# Nanobody design against a molybdenum ABC transporter ATP-binding protein

Target, from an unclassified Campylobacter: MNVLAGKILSFHHKDEIFLVKVELERGEIFNVLMLDFPSLHAKLNSNIELLFKEDELILSSKEVLLGVENKLSLEIQSFTKGAILSQVFFKDNLSALLSNEAFELLNLAPSQKIFGYIKPSDIMLKV

Starting nanobody (numbered sequentially): QVQLQESGGGLVQPGGSLRLSCAASGTFFKYDVFGWYRQAPGKERELVASIDSDDETNYAESVEGRFTISRDNVKNTLYLQMNSLKPEDTAMYYCRDFDEKSWGQGTQVTVSS

Every structure and binding outcome here comes from computation, not measurement.

## Variant 1

The incumbent, or best design so far, is the starting nanobody. Its CDR3 residue Arg96 forms a salt bridge with target Glu23, while Phe98 rests against target Leu9 and Lys21. What follows from Arg96 to Gln with Phe98 to Trp?

Result: The variant is predicted to bind far worse and has no reliable pose. Lost charge pairing, a bulkier ring or both could be responsible.

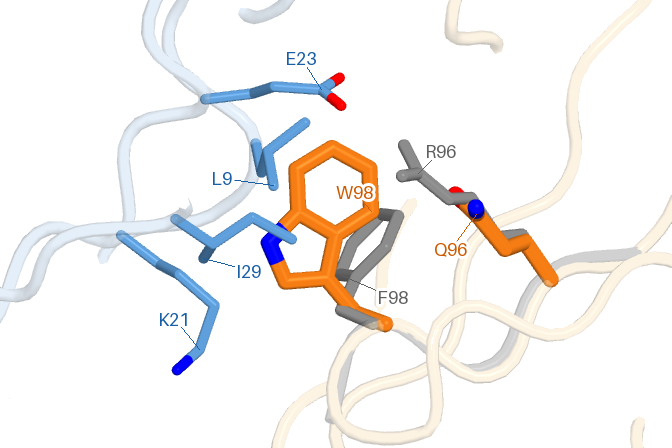
Arg96 to Gln and Phe98 to Trp, overlaid on the incumbent's pose, with old side chains gray, new ones orange, and target Leu9, Lys21 and Glu23 blue. Each close-up shows one of several predicted models, with close polar atoms joined by dashes; a bond that most other predictions lack is treated as absent in the text.

## Variant 2

In CDR2, Asn58 hydrogen-bonds to the backbone of target Phe11 and contacts Phe11 and Leu44. Lys101, in CDR3, touches target Ile29. What if both become Met?

Result: Computed binding goes down. Met101 still touches Ile29, and Met58 lies against target Ser10, Phe11, Lys43 and Leu44. The broader contact may not repay the lost hydrogen bond, which methionine cannot replace.

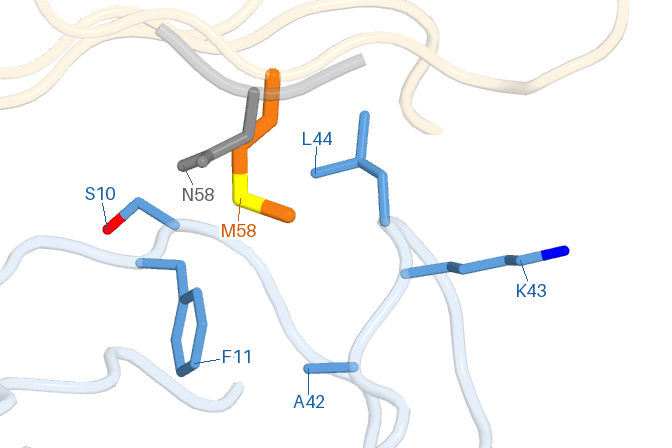
Asn58 to Met near target Ser10, Phe11, Lys43 and Leu44.

## Variant 3

Val33, in CDR1, leans on target Lys21, and Asn58 bonds to target Phe11. How does Val33 to Leu with Asn58 to Trp fare?

Result: A much weaker binder is expected, with no dependable placement. Both side chains grow, so crowding is plausible.

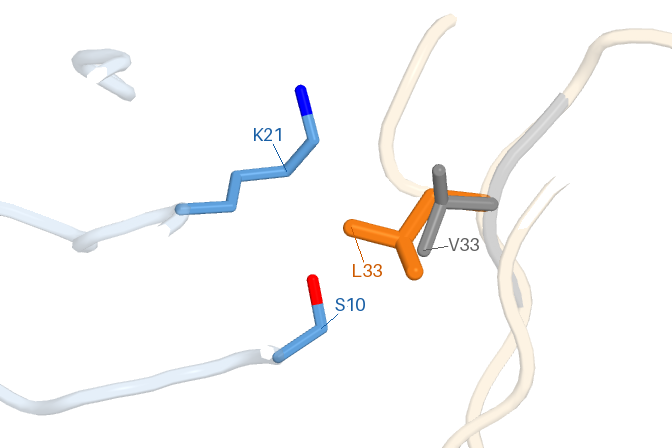
Val33 to Leu near target Ser10 and Lys21, overlaid on the incumbent's pose.

## Variant 4

What happens with Arg96 to Asn and Phe98 to Tyr, at the positions meeting target Glu23, Leu9 and Lys21?

Result: The pair is computed to be strongly unfavorable, and the pose is uncertain. Short, neutral asparagine cannot form the salt bridge, and tyrosine may bring a hydroxyl into a nonpolar contact.

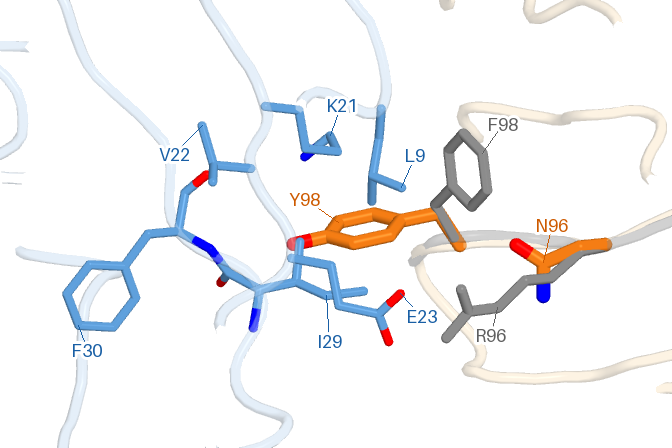
Arg96 to Asn and Phe98 to Tyr near target Leu9, Lys21 and Glu23, overlaid on the incumbent's pose.

## Variant 5

Glu56, in CDR2, sits against target His12, and Arg96 pairs with target Glu23. What if both become Asp?

Result: Computed binding drops steeply, leaving no trustworthy pose. Asp96 would face a like charge, a likely penalty, though shortening residue 56 may also matter.

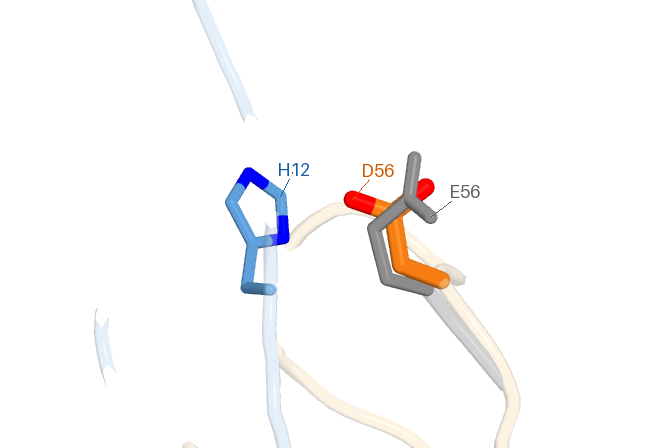
Glu56 to Asp near target His12, overlaid on the incumbent's pose.

## Variant 6

Arg96 and Asp99 of CDR3 form salt bridges with target Glu23 and Lys21, respectively. What comes of Arg96 to Ile with Asp99 to Leu?

Result: The variant is predicted to bind much worse and cannot be placed reliably. Hydrocarbon side chains probably make poor partners for these charged residues.

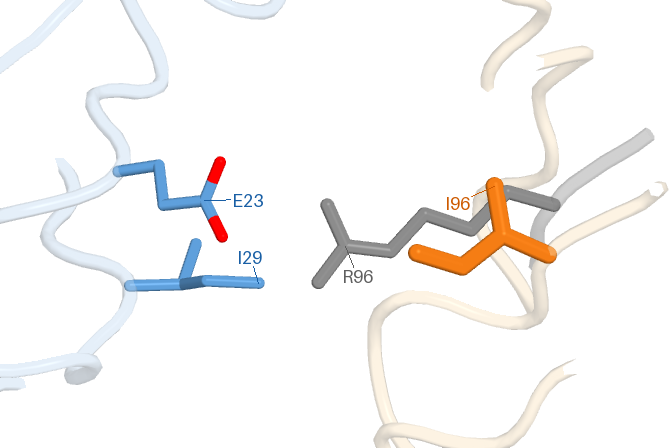
Arg96 to Ile near target Glu23 and Ile29.

## Variant 7

Ser50, in CDR2, hydrogen-bonds to the backbone of target Leu9. Val33 touches target Lys21, and Phe98 touches both. What do Val33 to Ile, Ser50 to Lys and Phe98 to Thr do?

Result: They are computed to be highly unfavorable, with no convincing pose. Lysine may not fit where serine approaches the backbone, and threonine offers less packing surface than phenylalanine.

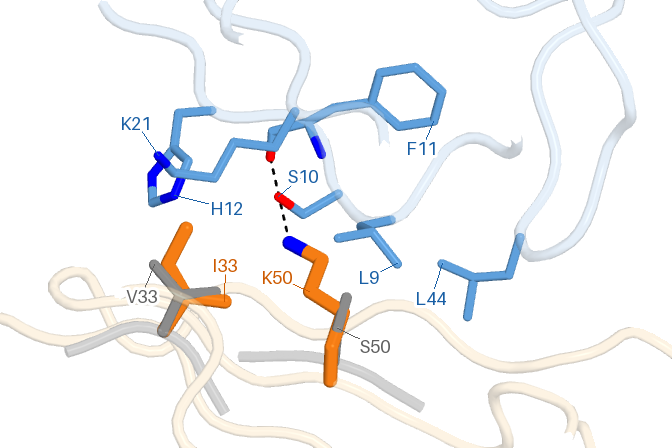
Val33 to Ile and Ser50 to Lys near target Leu9, Ser10 and Lys21.

## Variant 8

How does the nanobody respond to Arg96 to Ser and Phe98 to Leu, opposite target Glu23, Leu9 and Lys21?

Result: It is expected to be a weaker binder. Ser96 has no lasting contact, and Leu98 only grazes target Leu9 and Ile29. Lys101 gains a hydrogen bond to the backbone of target Gly27, apparently too little compensation. A pose can therefore survive without Arg96.

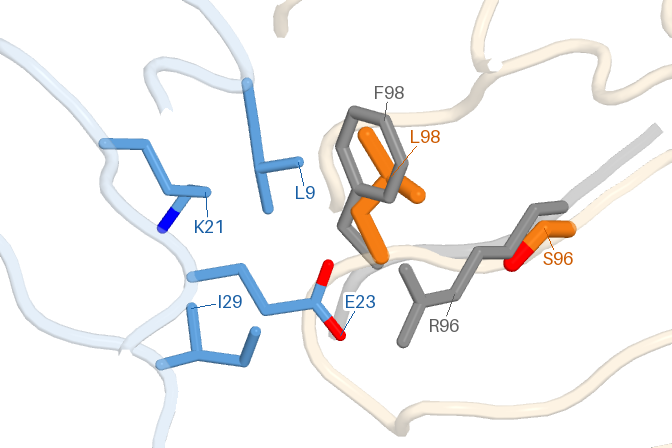
Arg96 to Ser and Phe98 to Leu near target Leu9, Lys21, Glu23 and Ile29.

## Variant 9

Ser50 bonds to the backbone of target Leu9, while Asp52 touches and hydrogen-bonds to target His12. Does Ser50 to Thr with Asp52 to Glu help or hurt?

Result: Computed binding falls. Thr50 contacts target Ser10 but loses the backbone bond. Glu52 still touches His12 but bonds to Ser10 instead. Asp54 and Glu56 gain hydrogen bonds to target His12 and His13, respectively, which suggests that the original geometry matters more than added bonds.

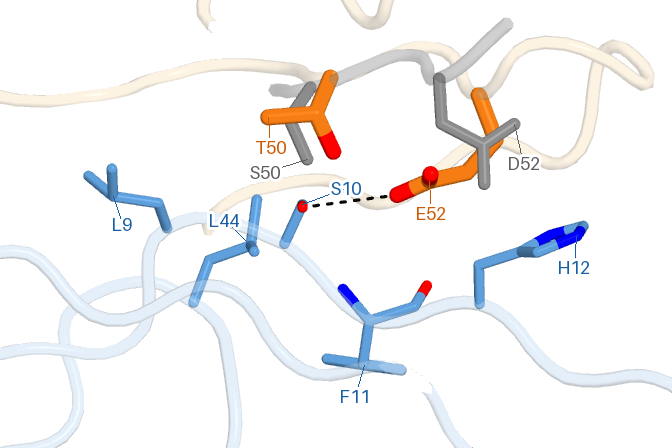
Ser50 to Thr and Asp52 to Glu near target Leu9, Ser10 and His12.

## Variant 10

Glu56 contacts target His12, and Asn58 bonds to target Phe11. What is the effect of Glu56 to Arg with Asn58 to His?

Result: The variant is predicted to bind far worse, without a settled pose. Reversing a charge beside His12 or altering the bonding geometry at 58 could explain it.

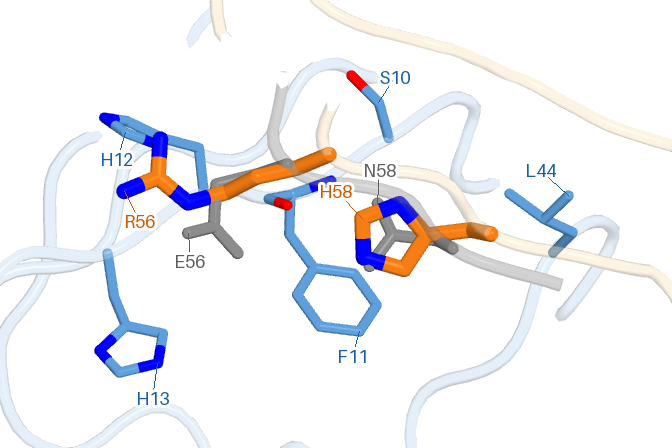
Glu56 to Arg and Asn58 to His near target Phe11, His12 and Leu44.

## Variant 11

Suppose Asn58 and Arg96, the partners of target Phe11 and Glu23, both become Ser. What happens?

Result: Computed binding goes down sharply, and no reliable pose emerges. Variant 8 keeps a pose with Ser96, so shortening Asn58 may add to the damage, although the variants also differ at 98.

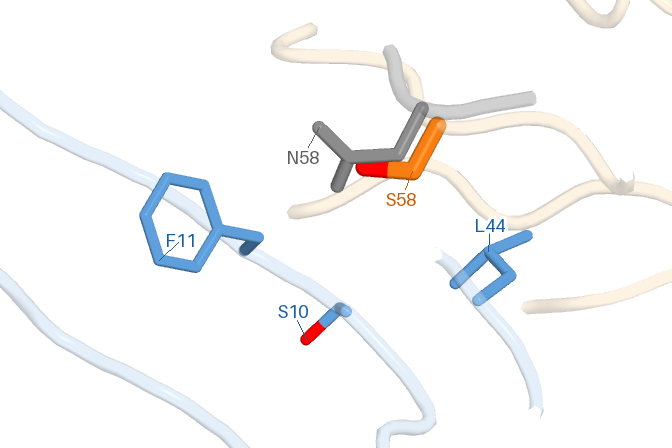
Asn58 to Ser near target Ser10, Phe11 and Leu44.

## Variant 12

Glu56 lies against target His12, and Arg96 pairs with target Glu23. How do Glu56 to Asn and Arg96 to His fare?

Result: A far weaker binder is expected, its placement uncertain. Histidine is shorter than arginine and mostly neutral, so it probably cannot sustain the salt bridge. The share due to Asn56 is unknown.

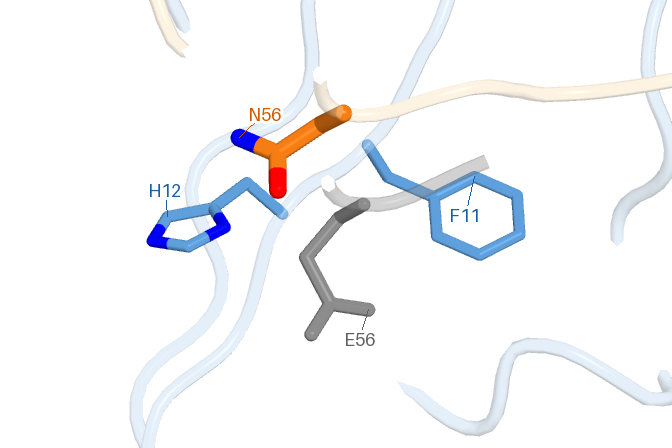
Glu56 to Asn near target Phe11 and His12.

## Variant 13

Asp55, in CDR2, has no lasting target contact, and Lys101 touches target Ile29. What follows from Asp55 to Gly with Lys101 to Gln?

Result: The variant is predicted to bind better and becomes the incumbent. Gln101 keeps the Ile29 contact and Gly55 makes none, so contacts do not explain the gain. Glycine may ease the turn of the loop.

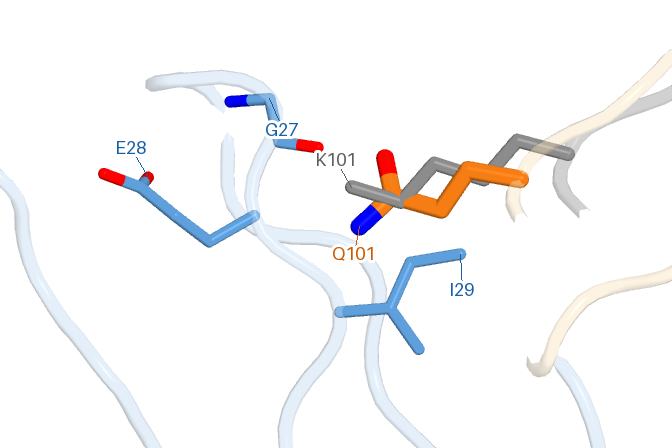
Lys101 to Gln near target Gly27, Glu28 and Ile29.

## Variant 14

In CDR1, Tyr31 makes no persistent target contact, while Val33 meets target Lys21. What about Tyr31 to Phe with Val33 to Thr?

Result: Computed binding goes up, and both substitutions join the incumbent. Phe31 stays off the target and Thr33 still meets Lys21. The contacts reveal no cause, though threonine keeps valine's shape while adding polarity near a charged residue.

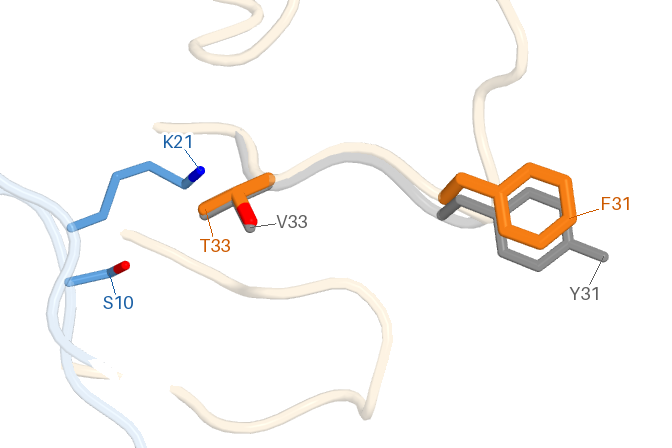
Tyr31 to Phe and Val33 to Thr, with target Ser10 and Lys21.

## Variant 15

Ser50 and Asp52 hydrogen-bond to target Leu9 and His12, respectively, and Tyr59 brushes target Leu44. What do Ser50 to Gly, Asp52 to Ile and Tyr59 to Trp do?

Result: The combination is computed to be very unfavorable and yields no credible pose. Neither glycine nor isoleucine has a side chain that can hydrogen-bond, a likely reason.

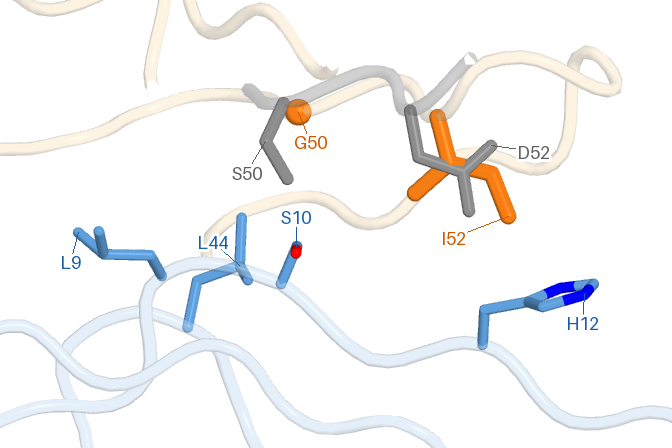
Ser50 to Gly and Asp52 to Ile near target Leu9, Ser10 and His12.

## Variant 16

Asp54 touches target His12, while Arg96 and Asp99 pair with target Glu23 and Lys21. What results from Asp54 to Ser, Arg96 to Leu and Asp99 to Pro?

Result: The variant is predicted to bind much worse, with an unresolved pose. Neither CDR3 salt bridge can form, and proline may distort that loop.

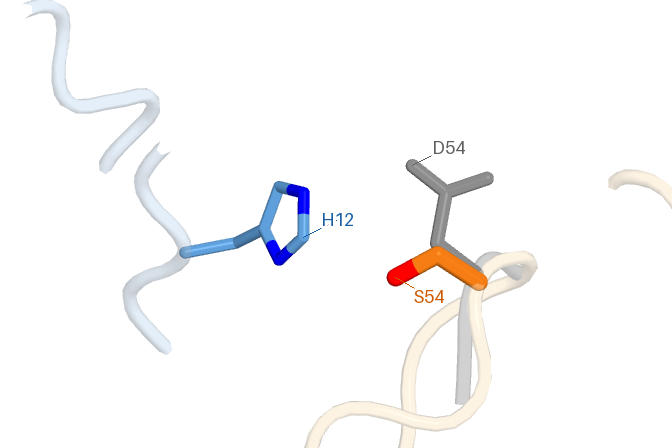
Asp54 to Ser near target His12.

## Variant 17

Thr57, in CDR2, has no stable target contact, Tyr59 brushes target Leu44, and Asp99 forms a salt bridge with target Lys21. How do Thr57 to Ala, Tyr59 to Gln and Asp99 to Asn fare?

Result: This is expected to be a stronger binder, and it becomes the incumbent. Ala57 makes no contact, Gln59 brushes Leu44, and Asn99 only grazes Lys21. That salt bridge appears dispensable here, but the gain itself is unexplained.

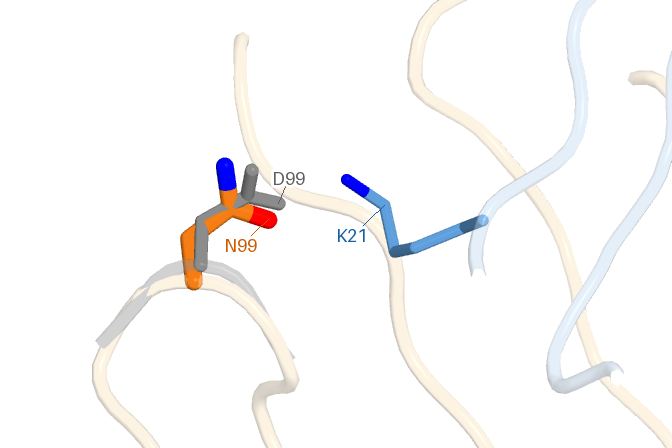
Asp99 to Asn near target Lys21.

## Variant 18

Thr33 touches target Lys21, Asn58 bonds to target Phe11, and Phe98 contacts target Leu9 and Lys21. What follows from Thr33 to Arg, Asn58 to Ser and Phe98 to Tyr?

Result: Computed binding falls a long way, with no secure pose. Arg33 could repel Lys21, but Ser58 and Tyr98 each appear in earlier unfavorable variants too.

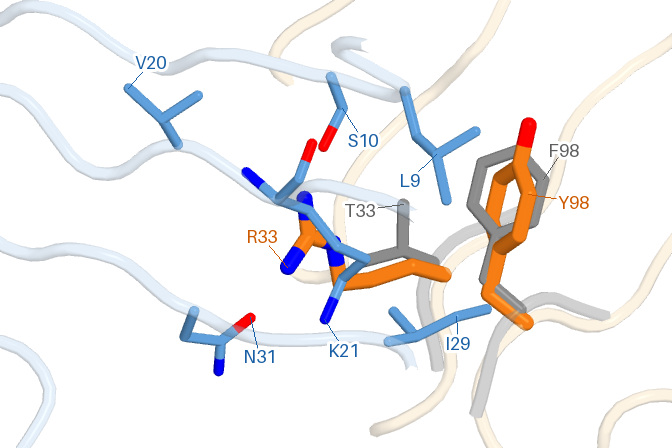
Thr33 to Arg and Phe98 to Tyr near target Leu9 and Lys21, overlaid on the incumbent's pose.

## Variant 19

Asn58 bonds to the backbone of target Phe11, and Gln59 lightly touches target Leu44. What is the effect of Asn58 to Tyr with Gln59 to Glu?

Result: The variant is predicted to bind far worse. Glu59 still brushes Leu44, while Tyr58 contacts target Ser10, Phe11 and Leu44 and bonds to the backbone of Phe11 and His12. Asp54 gains a hydrogen bond to His12, but Asp52 loses its own and Glu56 loses contact. The larger ring may disturb this arrangement.

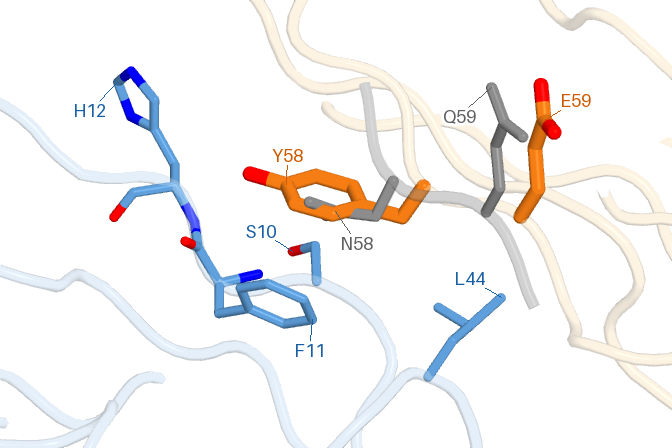
Asn58 to Tyr and Gln59 to Glu near target Ser10, Phe11, His12 and Leu44.

## What this target wants

Variant 17 is the best design, carrying the substitutions of variants 13, 14 and 17. It is predicted to bind far better than the start, with a confidently modelled interface.

Final nanobody: QVQLQESGGGLVQPGGSLRLSCAASGTFFKFDTFGWYRQAPGKERELVASIDSDGEANQAESVEGRFTISRDNVKNTLYLQMNSLKPEDTAMYYCRDFNEQSWGQGTQVTVSS

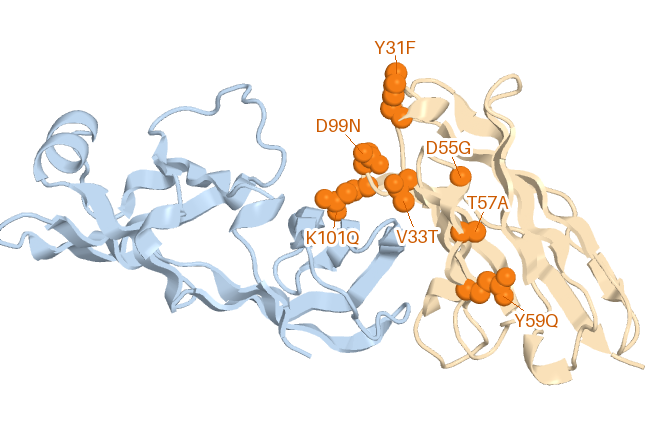
The final complex, with the target pale blue, the nanobody pale orange and substituted side chains as orange spheres.

The predictions favor short polar side chains along the target strand from Leu9 to His12: Ser50 and Asn58 for its backbone, and Asp52, supported by Asp54 and Glu56, for His12. They also favor Arg96 opposite target Glu23 and Phe98 against target Leu9 and Lys21. Framework Leu47, which contacts target Leu9, Leu44 and Asn45, and Glu61, which pairs with target Lys43, contribute but remain untested.

The computed gains come with modest changes around this core: compact Thr33 by target Lys21, neutral Gln101 by target Ile29, and Phe31, Gly55, Ala57, Gln59 and Asn99, which make little or no contact. Substitutions always come in groups, so none earns individual credit or blame. With that caveat, the predictions favor avoiding larger side chains at 33, charge reversal at 56, and replacement of 50, 52, 58, 96 or 98, even when new contacts appear.